# Designing a nanobody against a Bradyrhizobium DUF6680 family protein

The target is a DUF6680 family protein from Bradyrhizobium.

Target sequence, possibly one domain of the protein: MEGFREKNARRLTIFRTLMATRATNQSPAHVEALNAAPIDFYKDKQVMDAWEEYFMHLTSEPGNNPTWGPRRVDLFVKLLALIGAKVGYDFNVAQMNRIYFPNGRSRHR

Starting nanobody, numbered sequentially rather than by an antibody scheme: QVQLQESGGGLVQAGGSLRLSCAVSGITISDYNMYWYRQAPGKQRELVAIIRDDGSTLYADSAKGRFTISRDNTKNTVYLQMDNLKPEDTAVYYCNAYNSSGRYWGQGTQVTVSS

Structure prediction before any mutation:
Amino acid sequence: MEGFREKNARRLTIFRTLMATRATNQSPAHVEALNAAPIDFYKDKQVMDAWEEYFMHLTSEPGNNPTWGPRRVDLFVKLLALIGAKVGYDFNVAQMNRIYFPNGRSRHR
Amino acid sequence: QVQLQESGGGLVQAGGSLRLSCAVSGITISDYNMYWYRQAPGKQRELVAIIRDDGSTLYADSAKGRFTISRDNTKNTVYLQMDNLKPEDTAVYYCNAYNSSGRYWGQGTQVTVSS
């Protein structure tokens, strides 16, 4: 069984990569980190549930739904906050939205 | 060797029903999260239903109220009951198993819904 420190280091790398690439969500680094999350967090029910909800949304058709984009961001921020908490960051969803949101000025209004 | 074999697809009229089965060998499905995906021609693969190892489920908005995922651990088989089918449900449906040990795909079964 892999050691606690090695697992935590990979989890921290996932978090930092997702944060660093949050504005480029289709970049190879972002996609790689997103796909690593269900491996390194598999036994964490909170993270896995949020990941699956986010992934299901990502594969859905946007259609004419004006809330598809805002929902993607909301689900991503919730996932990121949960991953962050597991690696020592205690942000809530409001703080994560304030820290990162591509159209932050319009969203915060 | 792990194998996932879908069956139960076919041609059905709009408003009809189909029950898909995914017979699994080589792994024990109760240790895995089980998924149904679908892919229509020219579209990205869509995740439509999940049944997790604890029995909880999640459905895409396009499937809610019409599709039901279930499993029978004694037969090592996952099901997708599809009711009130629509032409837009036409796709190849894939079964998928995932946990930290691996991810496995079936070959797919064609569902065609005529208007």

Every structure and binding outcome here comes from computation rather than measurement.

## The CDRs and the target's helices

Problem: True or false: making I50→S in CDR2 and Y98→K in CDR3 would cost the binder some of its binding.

Solution: False; it is predicted to gain binding. Binder I50 rests against target E52 and M56, whereas serine hydrogen-bonds to E52. Binder K98 keeps the tyrosine's packing on target P38, but gives up its contact with Y42 and its hydrogen bonds to the P38 and I39 backbone.

Nearby, binder D31 and N33 engage target Y42, and binder Y35 meets target W51. Binder N33 loses its hydrogen bond to target E52, and binder L58 leaves target E53. Neither change can take the credit alone, and both enter the running best.

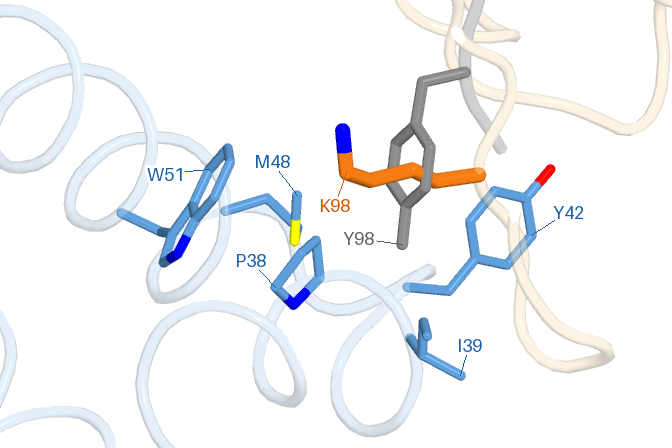
Y98→K near target P38, I39, Y42, M48 and W51, with the old side chain gray, the new one orange and target residues blue. Each close-up shows one of several predicted models, with close polar atoms joined by dashes; the text follows the consensus of the predictions, so the two can differ.

Problem: Would a design with Y32→V in CDR1 and L58→H in CDR2 be a stronger or a weaker candidate for binding?

Solution: Far weaker, by prediction. Binder Y32 only grazes target Y42, while binder L58 lies against target E52 and M56. That makes position 58 the likelier cause, but this design has no reliable bound model to inspect. Both changes are dropped.

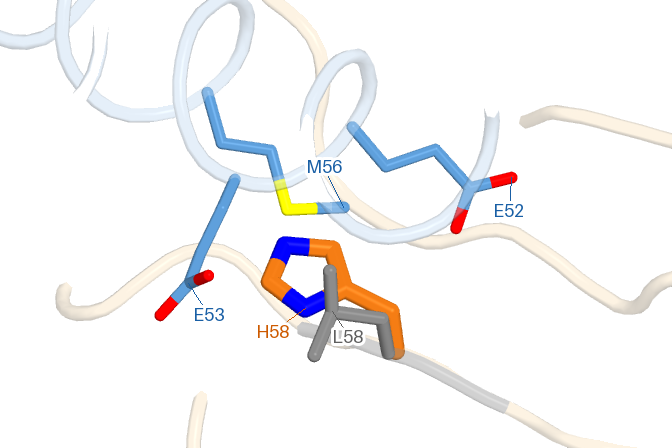
L58→H laid onto the earlier pose, beside target E52, E53 and M56.

Problem: How would you characterise the impact of S50→D on the bound state?

Solution: The modelled bound state is greatly destabilised, with no dependable placement of the binder. Binder S50 donates a hydrogen bond to target E52. Aspartate would replace that donor with a negative charge, which probably repels the glutamate. Serine stays.

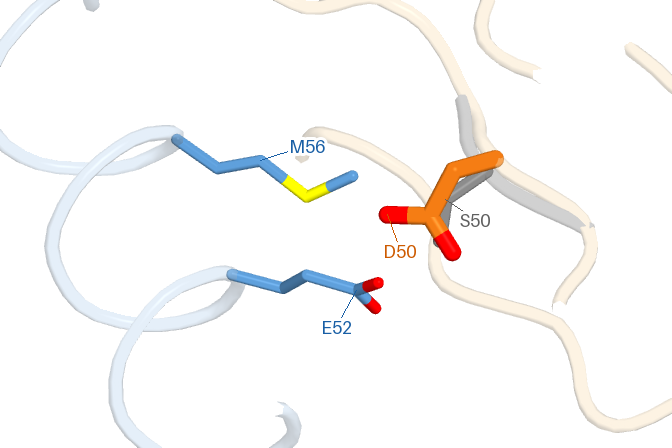
S50→D laid onto the earlier pose, beside target E52 and M56.

Problem: Does L58→F cost us anything in binding to the target?

Solution: Yes, much of the predicted binding is lost, and the pose becomes uncertain. Phenylalanine is hydrophobic like leucine, so shape may be the trouble: a rigid ring may not fit where binder L58 meets target E52 and M56. The change is discarded.

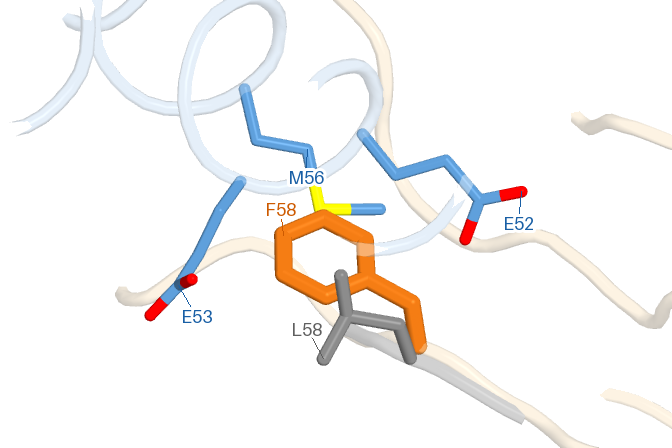
L58→F superimposed on the earlier pose, with target E52, E53 and M56.

Problem: Is it true that R103→M in CDR3 would leave binding unaffected?

Solution: No, binding is expected to rise. Binder R103 packs against target I39 and hydrogen-bonds to the backbone of target N35; methionine keeps only the packing. An uncharged, hydrophobic chain may suit the isoleucine better, though no new contact explains the gain. M103 joins the running best.

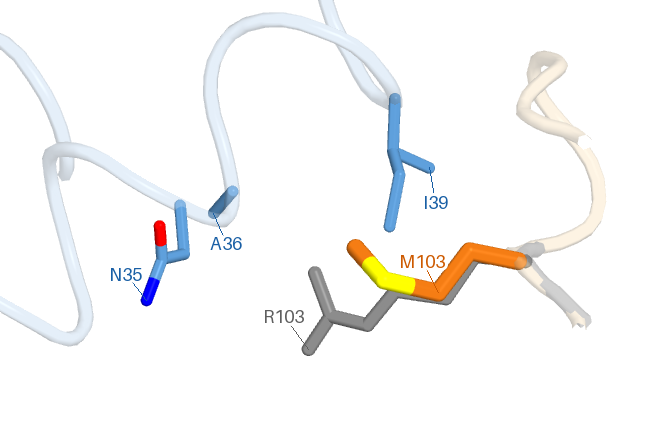
R103→M beside target N35, A36 and I39.

## Around target M56, Y42 and D49

Problem: True or false: Y59→G in CDR2 would cost the binder some of its binding.

Solution: True, predicted binding falls. Tyrosine and glycine both merely brush target M56, so the contacts do not explain it. Glycine may loosen the strand that positions binder L58 and A60. The tyrosine is kept.

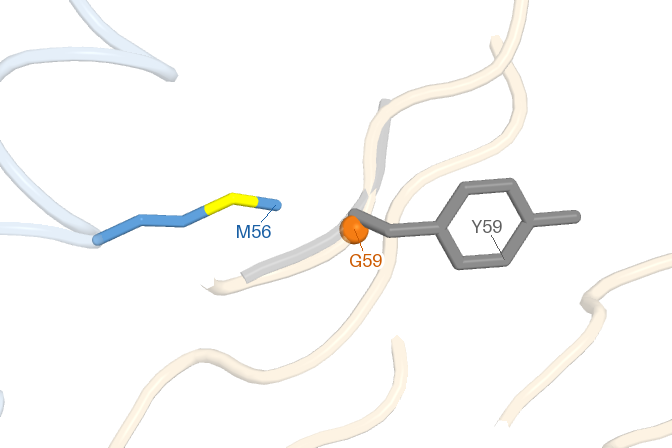
Y59→G beside target M56.

Problem: Would S100→L in CDR3 make a stronger or a weaker candidate?

Solution: Much weaker, the prediction suggests. Binder S100 sits against target Y42, whereas leucine contacts target D40. Binder N33 gains a hydrogen bond to the target Y42 backbone, but binder M103 comes away from target I39. The larger side chain may displace CDR3, and it is not adopted.

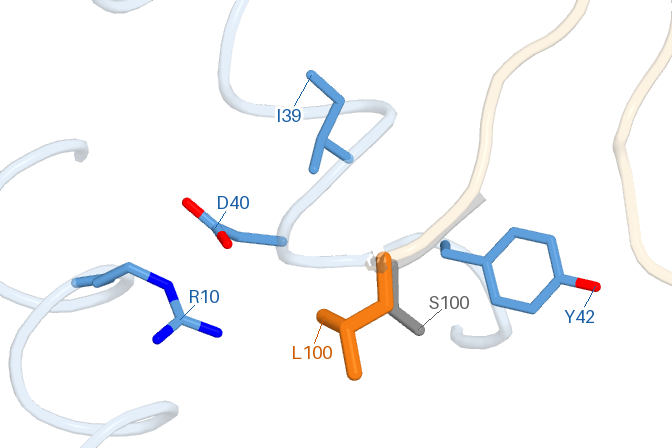
S100→L among target R10, I39, D40 and Y42.

Problem: How would you characterise the joint impact of R52→K in CDR2 and G102→K in CDR3 on the bound state?

Solution: It is predicted to be severely destabilised, and no convincing complex emerges. Binder R52, although close to the like charge of target K45, forms salt bridges with target D49 and E52 and packs against M48 and E52. Lysine keeps the charge but may be unable to span both acids as arginine's broad tip does. Binder G102 hardly reaches target I39, yet replacing it could also matter. Neither change is kept.

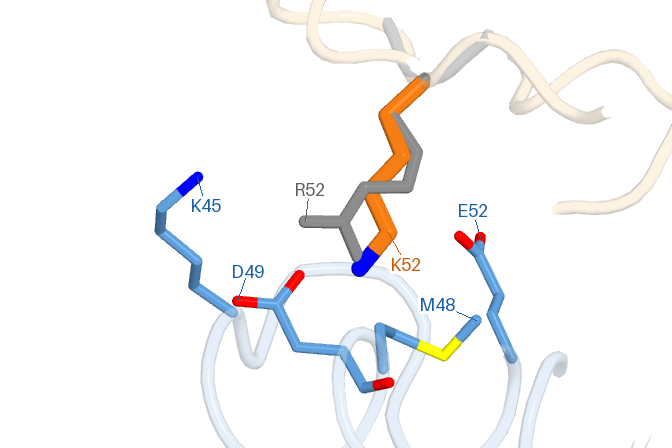
R52→K laid onto the earlier pose, with target K45, M48, D49 and E52.

Problem: Does pairing S100→D with G102→K cost us anything in binding?

Solution: Yes, the computed loss is large. Locally little differs: binder position 100 still lies against target Y42, and position 102 still skims target I39. Elsewhere, binder Y35 and L47 lose their hydrogen bonds to target E52 and T59 respectively, and binder D53 stops packing on target Y42. Altering CDR3 may shift the whole binder. The running best stands.

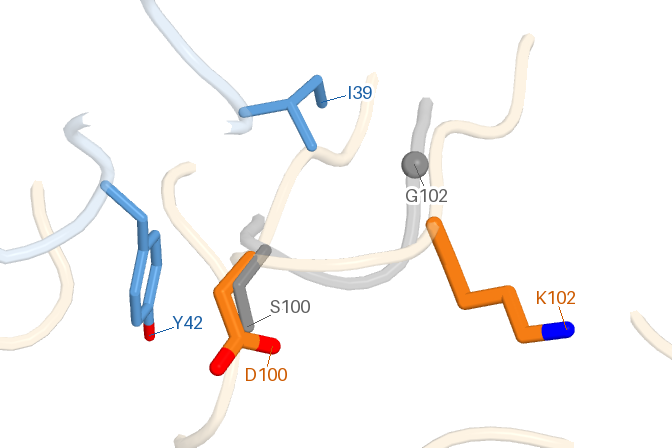
S100→D and G102→K beside target I39 and Y42.

## CDR1 and CDR2 opposite the acidic helix

Problem: Is it true that S56→Y in CDR2 would leave binding unaffected?

Solution: Yes, predicted binding is essentially unaffected. Binder S56 has only a glancing contact with target K45, and tyrosine does little more than graze K45, D49 and E52. This position seems to have room for a ring without gaining from it. The running best keeps serine.

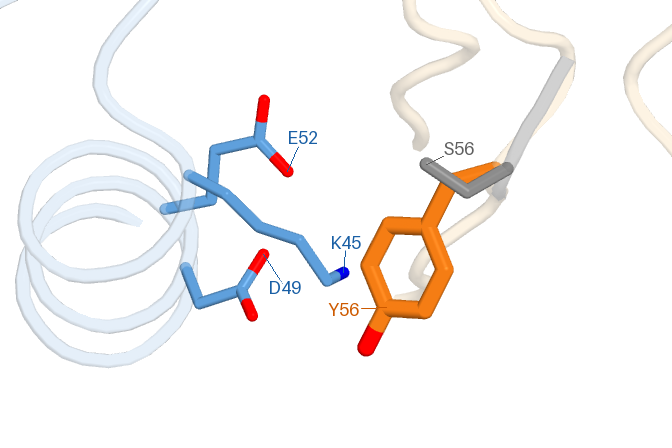
S56→Y near target K45, D49 and E52.

Problem: True or false: S50→G together with Y59→V would cost the binder some of its binding.

Solution: True, binding is predicted to drop. Glycine loses the serine's hydrogen bond to target E52 and makes no lasting contact in its place. Binder V59, like the tyrosine, scarcely meets target M56. The missing hydroxyl is a plausible cause, but Y59→G shows that position 59 can matter too. Both changes are set aside.

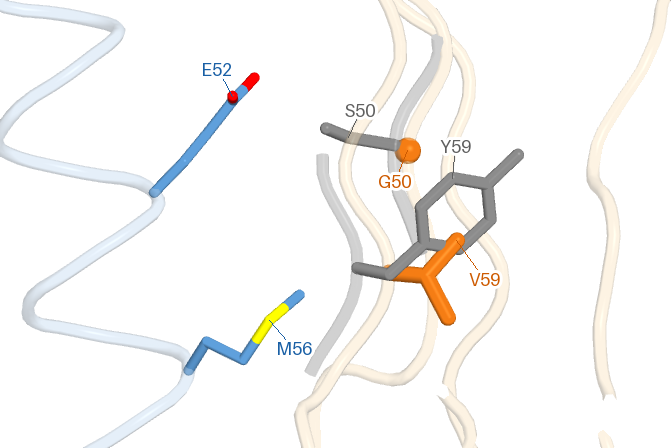
S50→G and Y59→V beside target E52 and M56.

Problem: Would a design with R52→G and L58→H be a stronger or a weaker candidate?

Solution: Far weaker in the prediction, which settles on no clear pose. Glycine removes the side chain that bridges target D49 and E52, while histidine puts a ring where leucine touches target E52 and M56. Either could be responsible, and neither is carried forward.

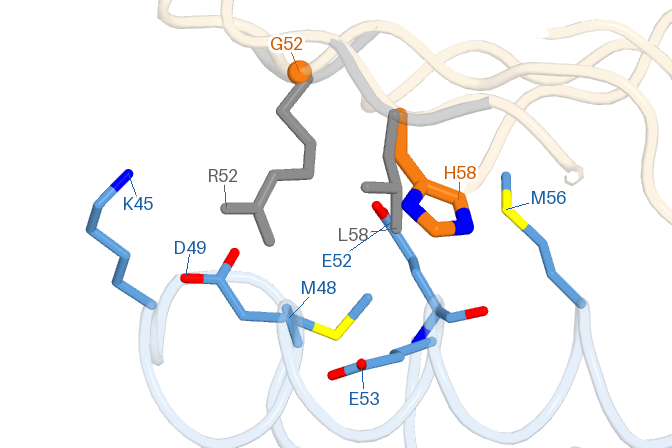
R52→G and L58→H laid onto the earlier pose, with target K45, M48, D49, E52, E53 and M56.

Problem: How would you characterise the impact of Y35→F in CDR1, combined with S50→R, on the bound state?

Solution: The computed bound state is strongly destabilised, leaving no trustworthy arrangement. Binder Y35 and S50 both hydrogen-bond to target E52, and this pair removes both hydroxyls. Arginine could in principle pair with the glutamate, but is probably too large for the serine's space. The running best is unchanged.

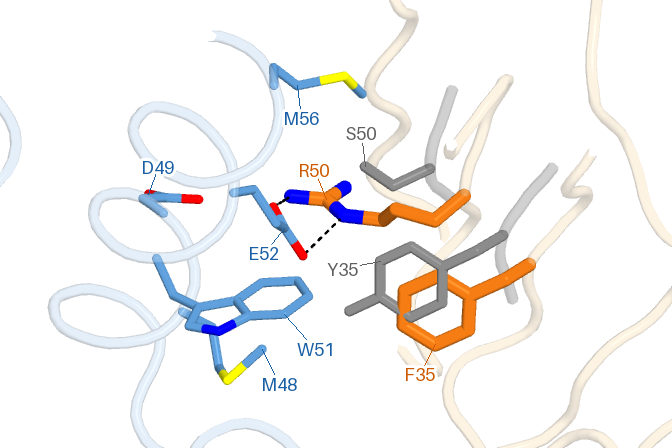
Y35→F and S50→R among target M48, D49, W51, E52 and M56.

Problem: Do N33→S and Y35→L, both in CDR1, cost us anything in binding?

Solution: Yes, a heavy loss is predicted, and the binder cannot be placed reliably. Binder N33 leans on target Y42, while binder Y35 packs against target W51 and E52 and hydrogen-bonds to the latter. Leucine cannot make that bond, and the two shorter side chains may leave gaps. Both are rejected.

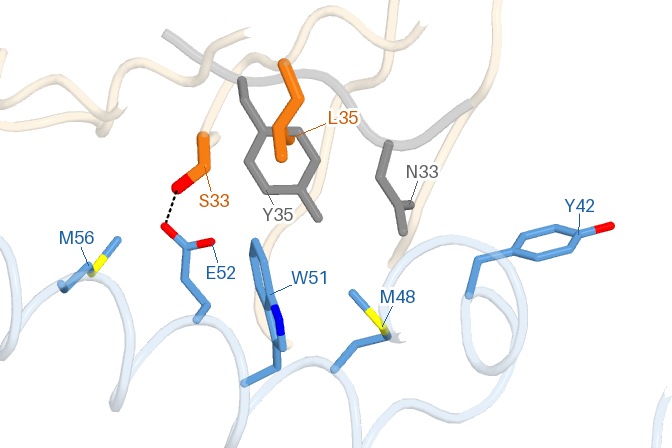
Y35→L and N33→S with target Y42, M48, W51, E52 and M56.

## The Y42 loop and the adjoining helix

Problem: Is it true that N33→W with G102→Y would leave binding unaffected?

Solution: No, modelled binding drops sharply, with no credible pose. Large rings replace a compact asparagine beside target Y42 and a glycine near target I39. Crowding or an altered loop shape is plausible, though the two effects cannot be separated. Neither change is retained.

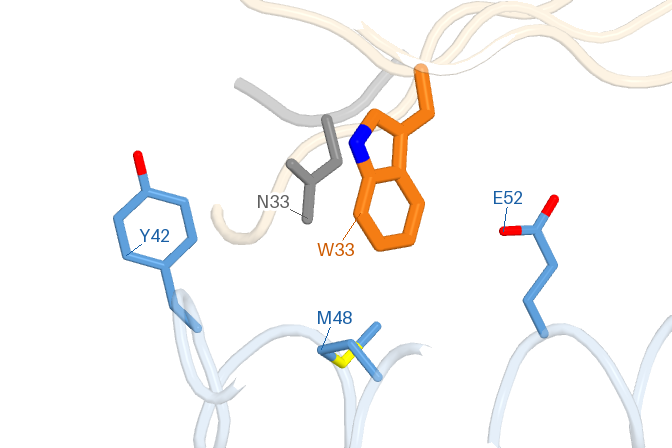
N33→W near target Y42, M48 and E52.

Problem: True or false: D53→E in CDR2 would cost the binder some of its binding.

Solution: False; predicted binding is about the same. Binder D53 packs against and hydrogen-bonds to target Y42, and forms a salt bridge with target K43. The longer glutamate simply packs against both, which may offset the lost polar contacts. The running best stays as it is.

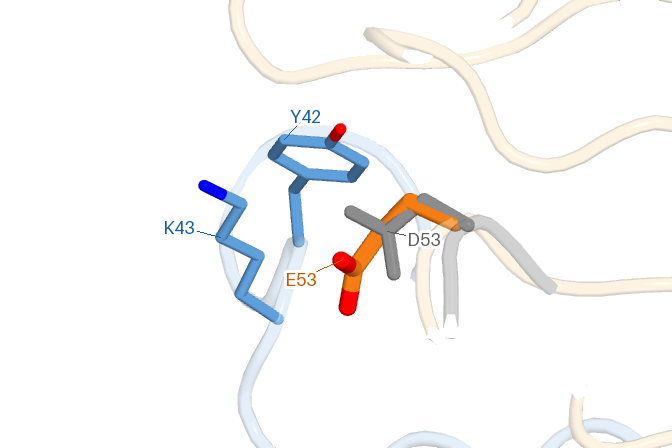
D53→E beside target Y42 and K43.

Problem: Would D53→E combined with L58→K make a stronger or a weaker candidate?

Solution: Stronger, according to the prediction. Binder E53 again trades its polar contacts for packing on target Y42 and K43. Binder K58 preserves leucine's contacts with target E52 and M56, and adds packing and a salt bridge with target D49. Since D53→E alone makes little difference, lysine probably supplies the gain, its flexible chain fitting where rings seem not to. Both changes enter the running best.

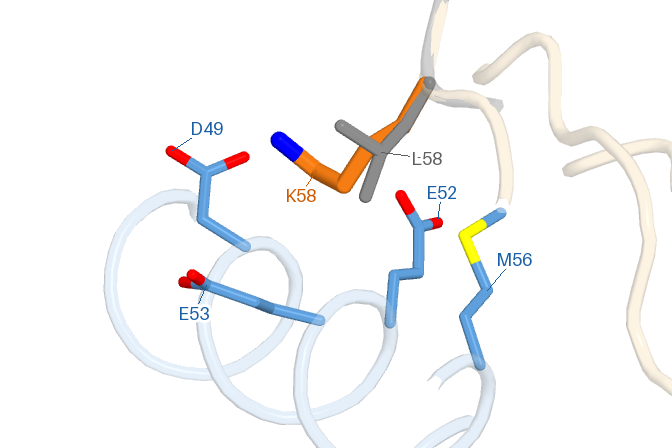
L58→K beside target D49, E52, E53 and M56.

## The whole interface

The best design overall carries I50→S, D53→E, L58→K, Y98→K and R103→M. Its interface is confidently modelled, and it is predicted to bind far better than the starting nanobody.

Final sequence: QVQLQESGGGLVQAGGSLRLSCAVSGITISDYNMYWYRQAPGKQRELVASIREDGSTKYADSAKGRFTISRDNTKNTVYLQMDNLKPEDTAVYYCNAKNSSGMYWGQGTQVTVSS

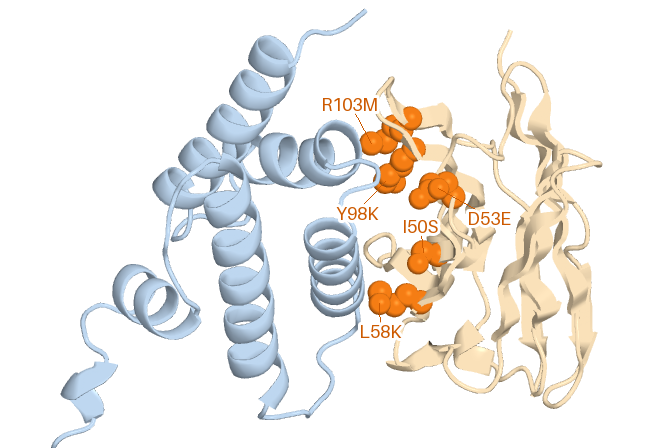
The final complex, with the target pale blue, the binder pale orange and side chains that differ from the start as orange spheres.

The predictions favor a binder that meets target D49 and E52 with well-fitted donors and positive charges: tyrosine at binder position 35, a small hydroxyl at 50, arginine at 52 and a flexible lysine at 58. Packing surrounds this polar centre. Binder L47 covers target W51, F55 and M56, binder K98 lies against target P38 and W51, and methionine at 103 suits target I39. Around target Y42, the predictions favor the compact binder residues N33 and S100, and accept either acid at 53.

They disfavor aspartate at binder position 50, phenylalanine at 58, glycine at 59 and leucine at 100. Evidence from paired changes, which is less certain, also argues against arginine or glycine at 50, histidine at 58, and replacing binder N33, Y35, R52 or G102. Positive charge appears to help where the side chain both fits and reaches a target acid, and even lightly contacting residues such as binder Y59 can be worth preserving.